Engineer: The target is a SpoVT-AbrB domain-containing protein from Halobacteria.

Target sequence: MASHGMDRRTISRRGQLTVPESLESDSIVTVDEPAVWGTHEDGTVAVLSRTRDVIDTHPELTVAGTSVPDATGTVAVPVPVFETVAGIEPRATVVFVSTQALRARGAVAVVSEQQFAGESKPVTSLARLEQVDGS

Starting minibinder: SNEEEIEKFFKIFEAFQKGVEEGKVEEAIEEALKRVSGLRLPNIRYVMLLVIVDNLPEEEKEKYRKLIDQ

Backbone model:
């Protein structure tokens, strides 16, 4: 089983983001179909997912909007993500963090490079999302 | 600098990913764990450990979970 990569992408001045090809391979995003954004209540991480499932089953997440990838894999980042998640803004670089638990839910975590390299621990938020408790 | 640490992270991760894709998972894990001690930023080190452990069989994950909880 091939390991799925973690990648960096820079948000354009217009708030657009081209997602890594692995998100299409993992069916997290699909061209011309809505993808769902969520934000964590502690403001450290966003989630991008195929459906609302991961967001609806984790009370620490709130739906922030949807965006529809174009043929190049480019999505518009919803304004609430910019307003809520530390370090995610136009021209910022984000890291896509993929784990088996998130992929199983059709999701990926999105964290600013600033938070990724900073002193705060977005990984606590990621660890909670890895807990599969949708029973 | 923080950029240098991030570049080190992605170099380590790319080598790890390549090793896993070539079917050399155990070797890739061992090499990545050796290199993770060279990462100074705690969040970057934690994410690397998380990804490494994610690629282990479930019964092996437990012995590395204490590294993730730091």
């Amino acid at each position: 089983m091939a390991s799925h990569g973690m990648d960096r992408r820079t948000i354009s001045r217009r708030g657009q983001l081209t997602v890594p090809e692995s998100l299409e391979s993992d069916s997290i995003v699909t061209v011309d179909e809505p993808a769902v954004w969520g934000t964590h209540e502690d403001g450290t991480v966003a989630v991008l997912s195929r459906t609302r499932d991961v967001i609806d089953t984790h009370p620490e997440l709130t739906v922030a909007g949807t965006s529809v990838p174009d043929a190049t894999g480019t999505v518009a980042v919803p304004v609430p993500v910019f307003e809520t998640v530390a370090g995610i803004e136009p021209r910022a670089t984000v890291v896509f963090v993929s784990t088996q638990a998130l992929r199983a839910r059709g999701a990926v975590a999105v964290v600013s490079e600033q938070q990724f390299a900073g002193e705060s621990k977005p990984v606590t938020s990621l660890a909670r999302l890895e807990q599969v408790d949708g029973s | 600098s923080n950029e240098e640490e991030i570049e080190k992270f992605f170099k380590i991760f790319e080598a790890f990913q390549k090793g896993v894709e070539e079917g050399k998972v155990e070797e890739a894990i061992e090499e990545a764990l050796k290199r993770v001690s060279g990462l100074r930023l705690p969040n970057i080190r934690y994410v690397m450990l998380l990804v490494i452990v994610d690629n282990l069989p479930e019964e092996e994950k437990e012995k590395y979970r204490k590294l993730i909880d730091q």

Analyst: All structures and outcomes here are computed predictions, with no experimental check.

Engineer: What does I6D do in the binder's first helix?

Analyst: It is strongly disfavored by the calculation. I6 rests against target R8, E113 and A117, whereas the variant has no reliable docked position. Aspartate probably removes useful nonpolar surface while bringing negative charge near E113.

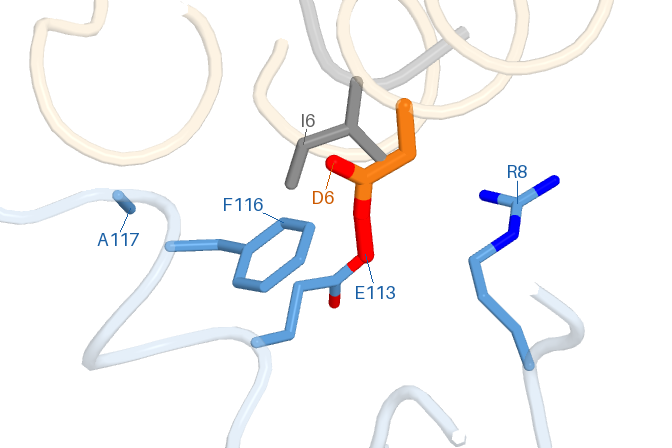
Binder substitution I6D beside target R8, E113, F116 and A117, with the old side chain gray, the new one orange and target residues blue. Throughout, dashed lines are the polar contacts of just the one model drawn; the description keeps to bonds found in a majority of the models.

Engineer: And I44M, in the third helix?

Analyst: Predicted affinity is essentially unchanged, so the starting design remains the template. Methionine keeps isoleucine's contact with target F116 and adds A117, while binder F10 loses target D7. This flexible hydrophobic side chain seems an even exchange.

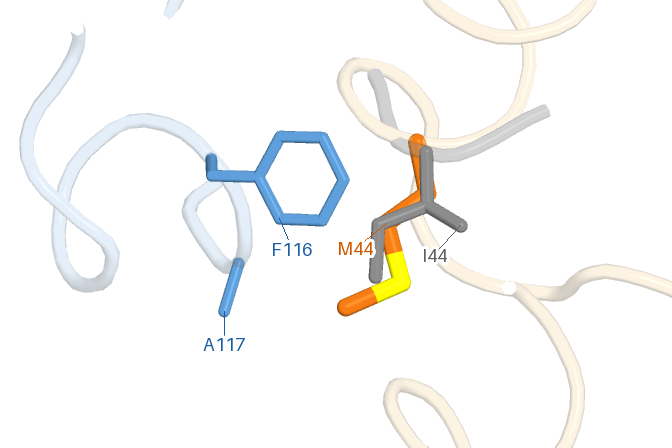
I44M with target F116 and A117.

Engineer: What about E3R with F9L?

Analyst: The pair performs about as well as the template in silico and is not kept. Binder E3 forms a salt bridge with target R8 but lies near the like-charged E113; arginine pairs with E113 instead. Leucine at 9 touches target M6 and F116 just as phenylalanine does, so the ring may be dispensable.

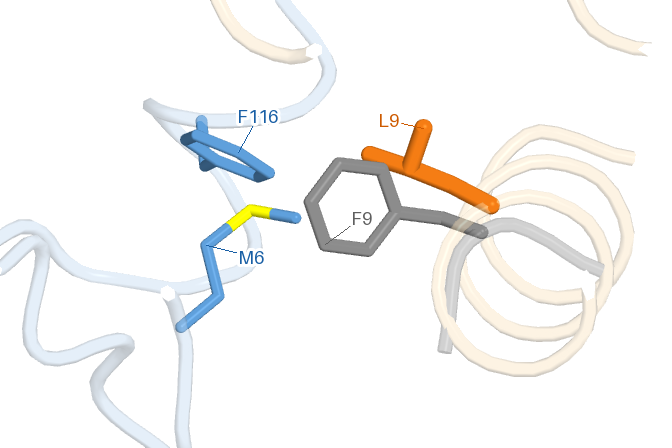
F9L with target M6 and F116.

Engineer: How does N43V fare in the third helix?

Analyst: It is predicted to boost binding and becomes the template. Asparagine hydrogen-bonds to the target backbone at Q115 and G118; valine instead nestles against F116, P122 and V123. Binder P42 also gains contact with target E119 and S120, though binder E3 loses its salt bridge. Covering that hydrophobic patch appears to be worth more than the polar bonds.

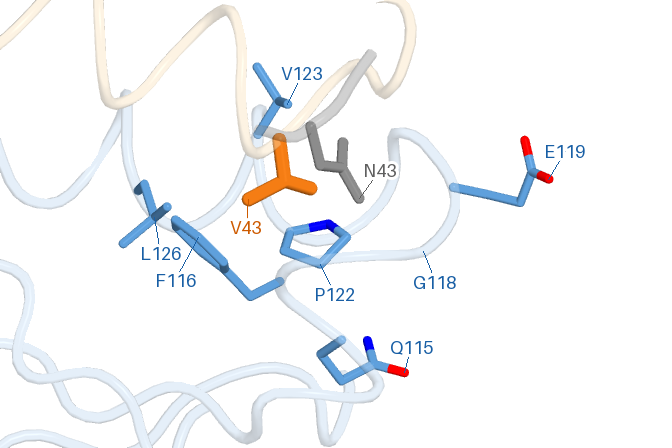
N43V among target Q115, F116, G118, P122 and V123.

Engineer: What happens with E7H and F9L together?

Analyst: Predicted affinity decreases sharply, and no dependable binding arrangement emerges. In the template, binder E7 forms a salt bridge with target R8, and F9 touches target M6 and F116. Since F9L was tolerated in another pairing, suspicion falls on the mostly uncharged histidine, but this variant cannot separate them.

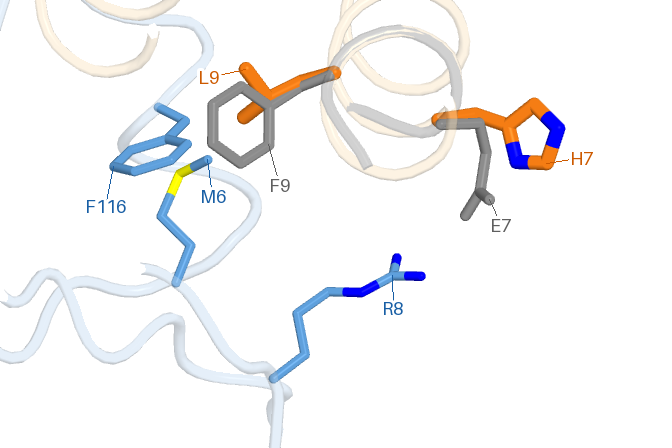
E7H and F9L near target M6, R8 and F116.

Engineer: And Y46V with V47L?

Analyst: They are expected to hurt badly. Binder Y46 covers target V123, L126 and A127, while V47 fits against M6, V97 and F116. The variant cannot be placed with confidence. Shrinking the tyrosine may uncover its patch, and leucine may crowd valine's space; either could be responsible.

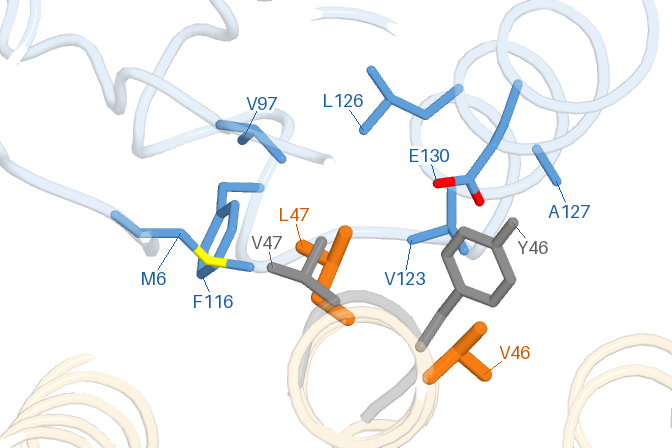
Y46V and V47L with target M6, V97, F116, V123, L126 and A127.

Engineer: What does F10W do in the first helix?

Analyst: The calculation shows no real preference, and the template stays. Tryptophan keeps phenylalanine's contacts with target M6, R8 and V95, and its ring NH adds a hydrogen bond to E113. However, binder E7 loses its salt bridge to R8, among other shifts, so gains and losses may cancel.

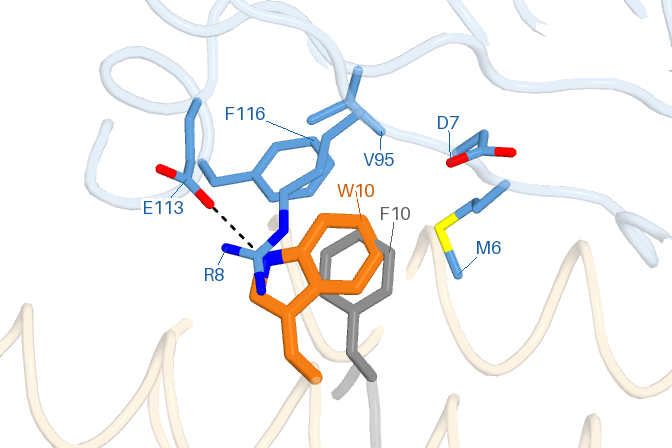
F10W with target M6, R8, V95 and E113.

Engineer: How about V43I?

Analyst: It underperforms in silico by a wide margin. Isoleucine retains target F116 and V123 but loses P122, and binder P42 loses target E119 and S120. The site seems so snug that one extra carbon disturbs the start of the third helix.

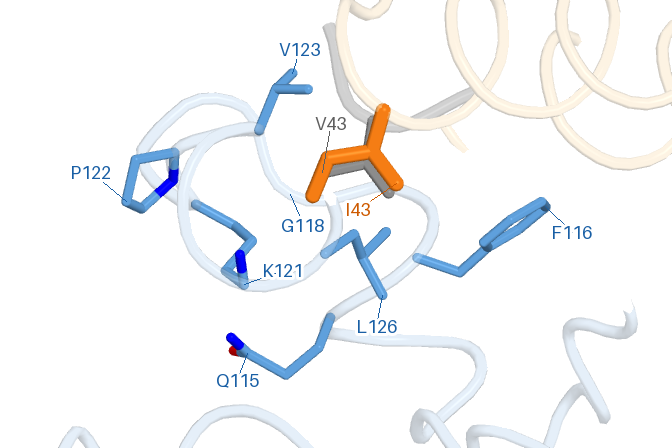
V43I with target F116, P122 and V123.

Engineer: What comes of N2S with E21D?

Analyst: Predicted affinity increases, and both substitutions enter the template. Binder N2 touches target A117 and hydrogen-bonds to its backbone, whereas serine only grazes it. Neither acid at binder position 21 contacts the target consistently. These contacts don't explain the gain, and neither substitution can be credited alone.

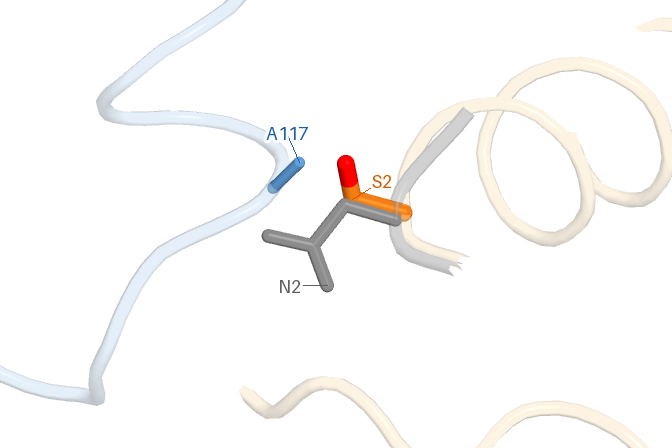
N2S beside target A117.

Engineer: And V43F with I44W?

Analyst: The calculation heavily disfavors them. At binder position 43, phenylalanine keeps target P122 and V123 but trades F116 for V111 and L126. At 44, tryptophan moves from F116 and A117 to V95 and E113. Binder F9 loses F116 too, and I6 loses target R8 and A117. Together, the bulky rings apparently disrupt the packing around F116.

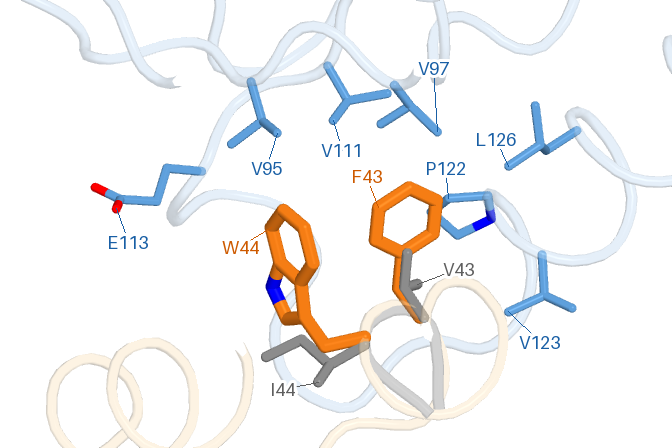
V43F and I44W with target V95, V111, E113, P122, V123 and L126.

Engineer: What about E7Q with F10E?

Analyst: They are predicted to diminish binding greatly, leaving the binder's placement uncertain. Glutamine lacks the charge that binder E7 offers target R8. Glutamate at 10 replaces a ring lying against target M6, D7, R8 and V95, and a charge probably suits that partly hydrophobic surface poorly. Their separate effects are unknown.

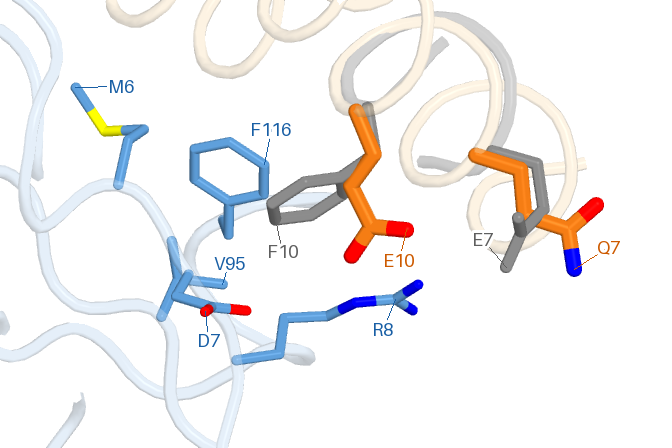
E7Q and F10E, overlaid on the template's pose, with target M6, D7, R8 and V95.

Engineer: How do E7T and V51L compare with the template?

Analyst: They underperform in silico. Threonine at 7 gives up the salt bridge to target R8 and finds no lasting partner. Leucine at 51, in the third helix, touches target M6 as valine does, while binder F10 loses target V95. The missing charge pair is a plausible cause, though the larger leucine may contribute.

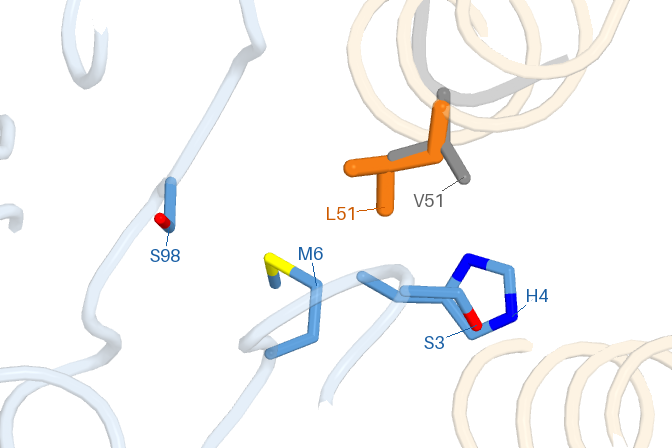
V51L with target S3, H4, M6 and S98.

Engineer: And F10G with P42L?

Analyst: A steep drop in affinity is predicted, with no convincing docked structure. Glycine removes the ring that covers target M6 and V95, and tends to weaken helices. Leucine replaces the binder proline that meets target E119 and S120 at the start of the third helix. Either change could unsettle the interface.

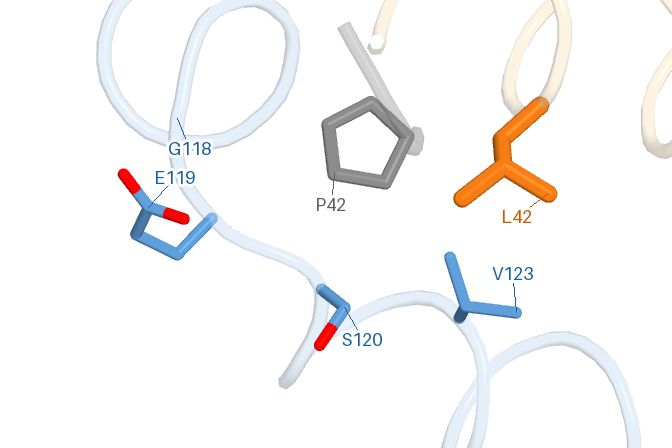
P42L, superimposed on the template's pose, near target E119 and S120.

Engineer: What does F10W do alongside F13Y?

Analyst: This variant is favored by the calculation and becomes the template. Tryptophan again hydrogen-bonds to target E113 while covering M6, R8 and V95. Tyrosine keeps phenylalanine's contact with M6 and adds hydrogen bonds to the target backbone at G5 and M6. Binder I6 also gains target F116. F10W alone was neutral on an earlier template, so the new hydroxyl, or the combination, probably supplies the benefit.

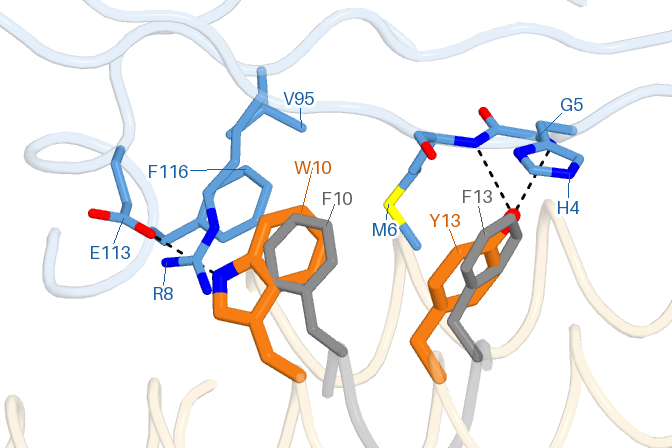
F10W and F13Y with target G5, M6, R8, V95 and E113.

Engineer: What about S2N with I44L?

Analyst: They are expected to hurt. Binder position 2 only brushes target A117 with either residue, and leucine at 44 still meets target F116. Yet binder I6 loses F116, and binder D54 loses a backbone hydrogen bond to target Q100. Leucine's different branching may disturb neighboring packing, though the restored asparagine could also matter.

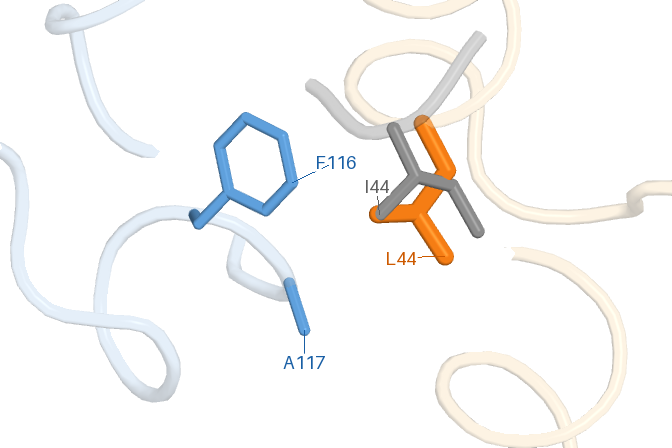
I44L with target F116 and A117.

Engineer: And I44L with K66H?

Analyst: Predicted affinity decreases substantially. Leucine again retains target F116 while binder I6 loses it, which suggests a recurring packing problem. Position 66, in the binder's fourth helix, has no persistent target contact as lysine or histidine. The contacts don't explain why this loss is larger.

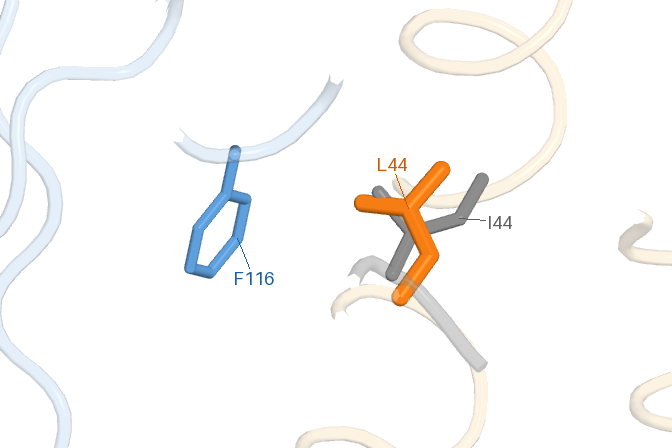
I44L beside target F116.

Engineer: Which design comes out best overall?

Analyst: The template carrying N2S, F10W, F13Y, E21D and N43V. It far outperforms the starting design in silico, with a confidently predicted interface.

Final sequence: SSEEEIEKFWKIYEAFQKGVDEGKVEEAIEEALKRVSGLRLPVIRYVMLLVIVDNLPEEEKEKYRKLIDQ

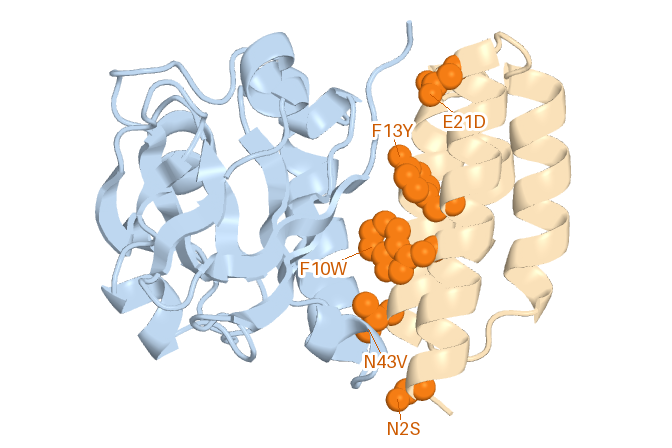
The final complex, with the target pale blue, the binder pale orange and side chains that differ from the start as orange spheres.

Engineer: What does this target want from a binder?

Analyst: The predictions favor closely fitted hydrophobic side chains from the first and third helices around target M6 and F116, supplied by binder I6, F9, I44, V47 and V51. Position 43 does best as valine, against target F116, P122 and V123, and position 44 tolerates methionine. Aromatic residues suit binder positions 10, 13 and 46, with W10 hydrogen-bonding to target E113, and Y13 and Y46 to the target backbone. Binder D54 pairs with target R103, though its contribution is untested.

The calculations argue against aspartate at binder position 6 and against enlarging V43. With less certainty, because these substitutions came in pairs, they also disfavor removing the rings at 10 or 46, replacing the acid at 7, or putting leucine at 42, 44, 47 or 51.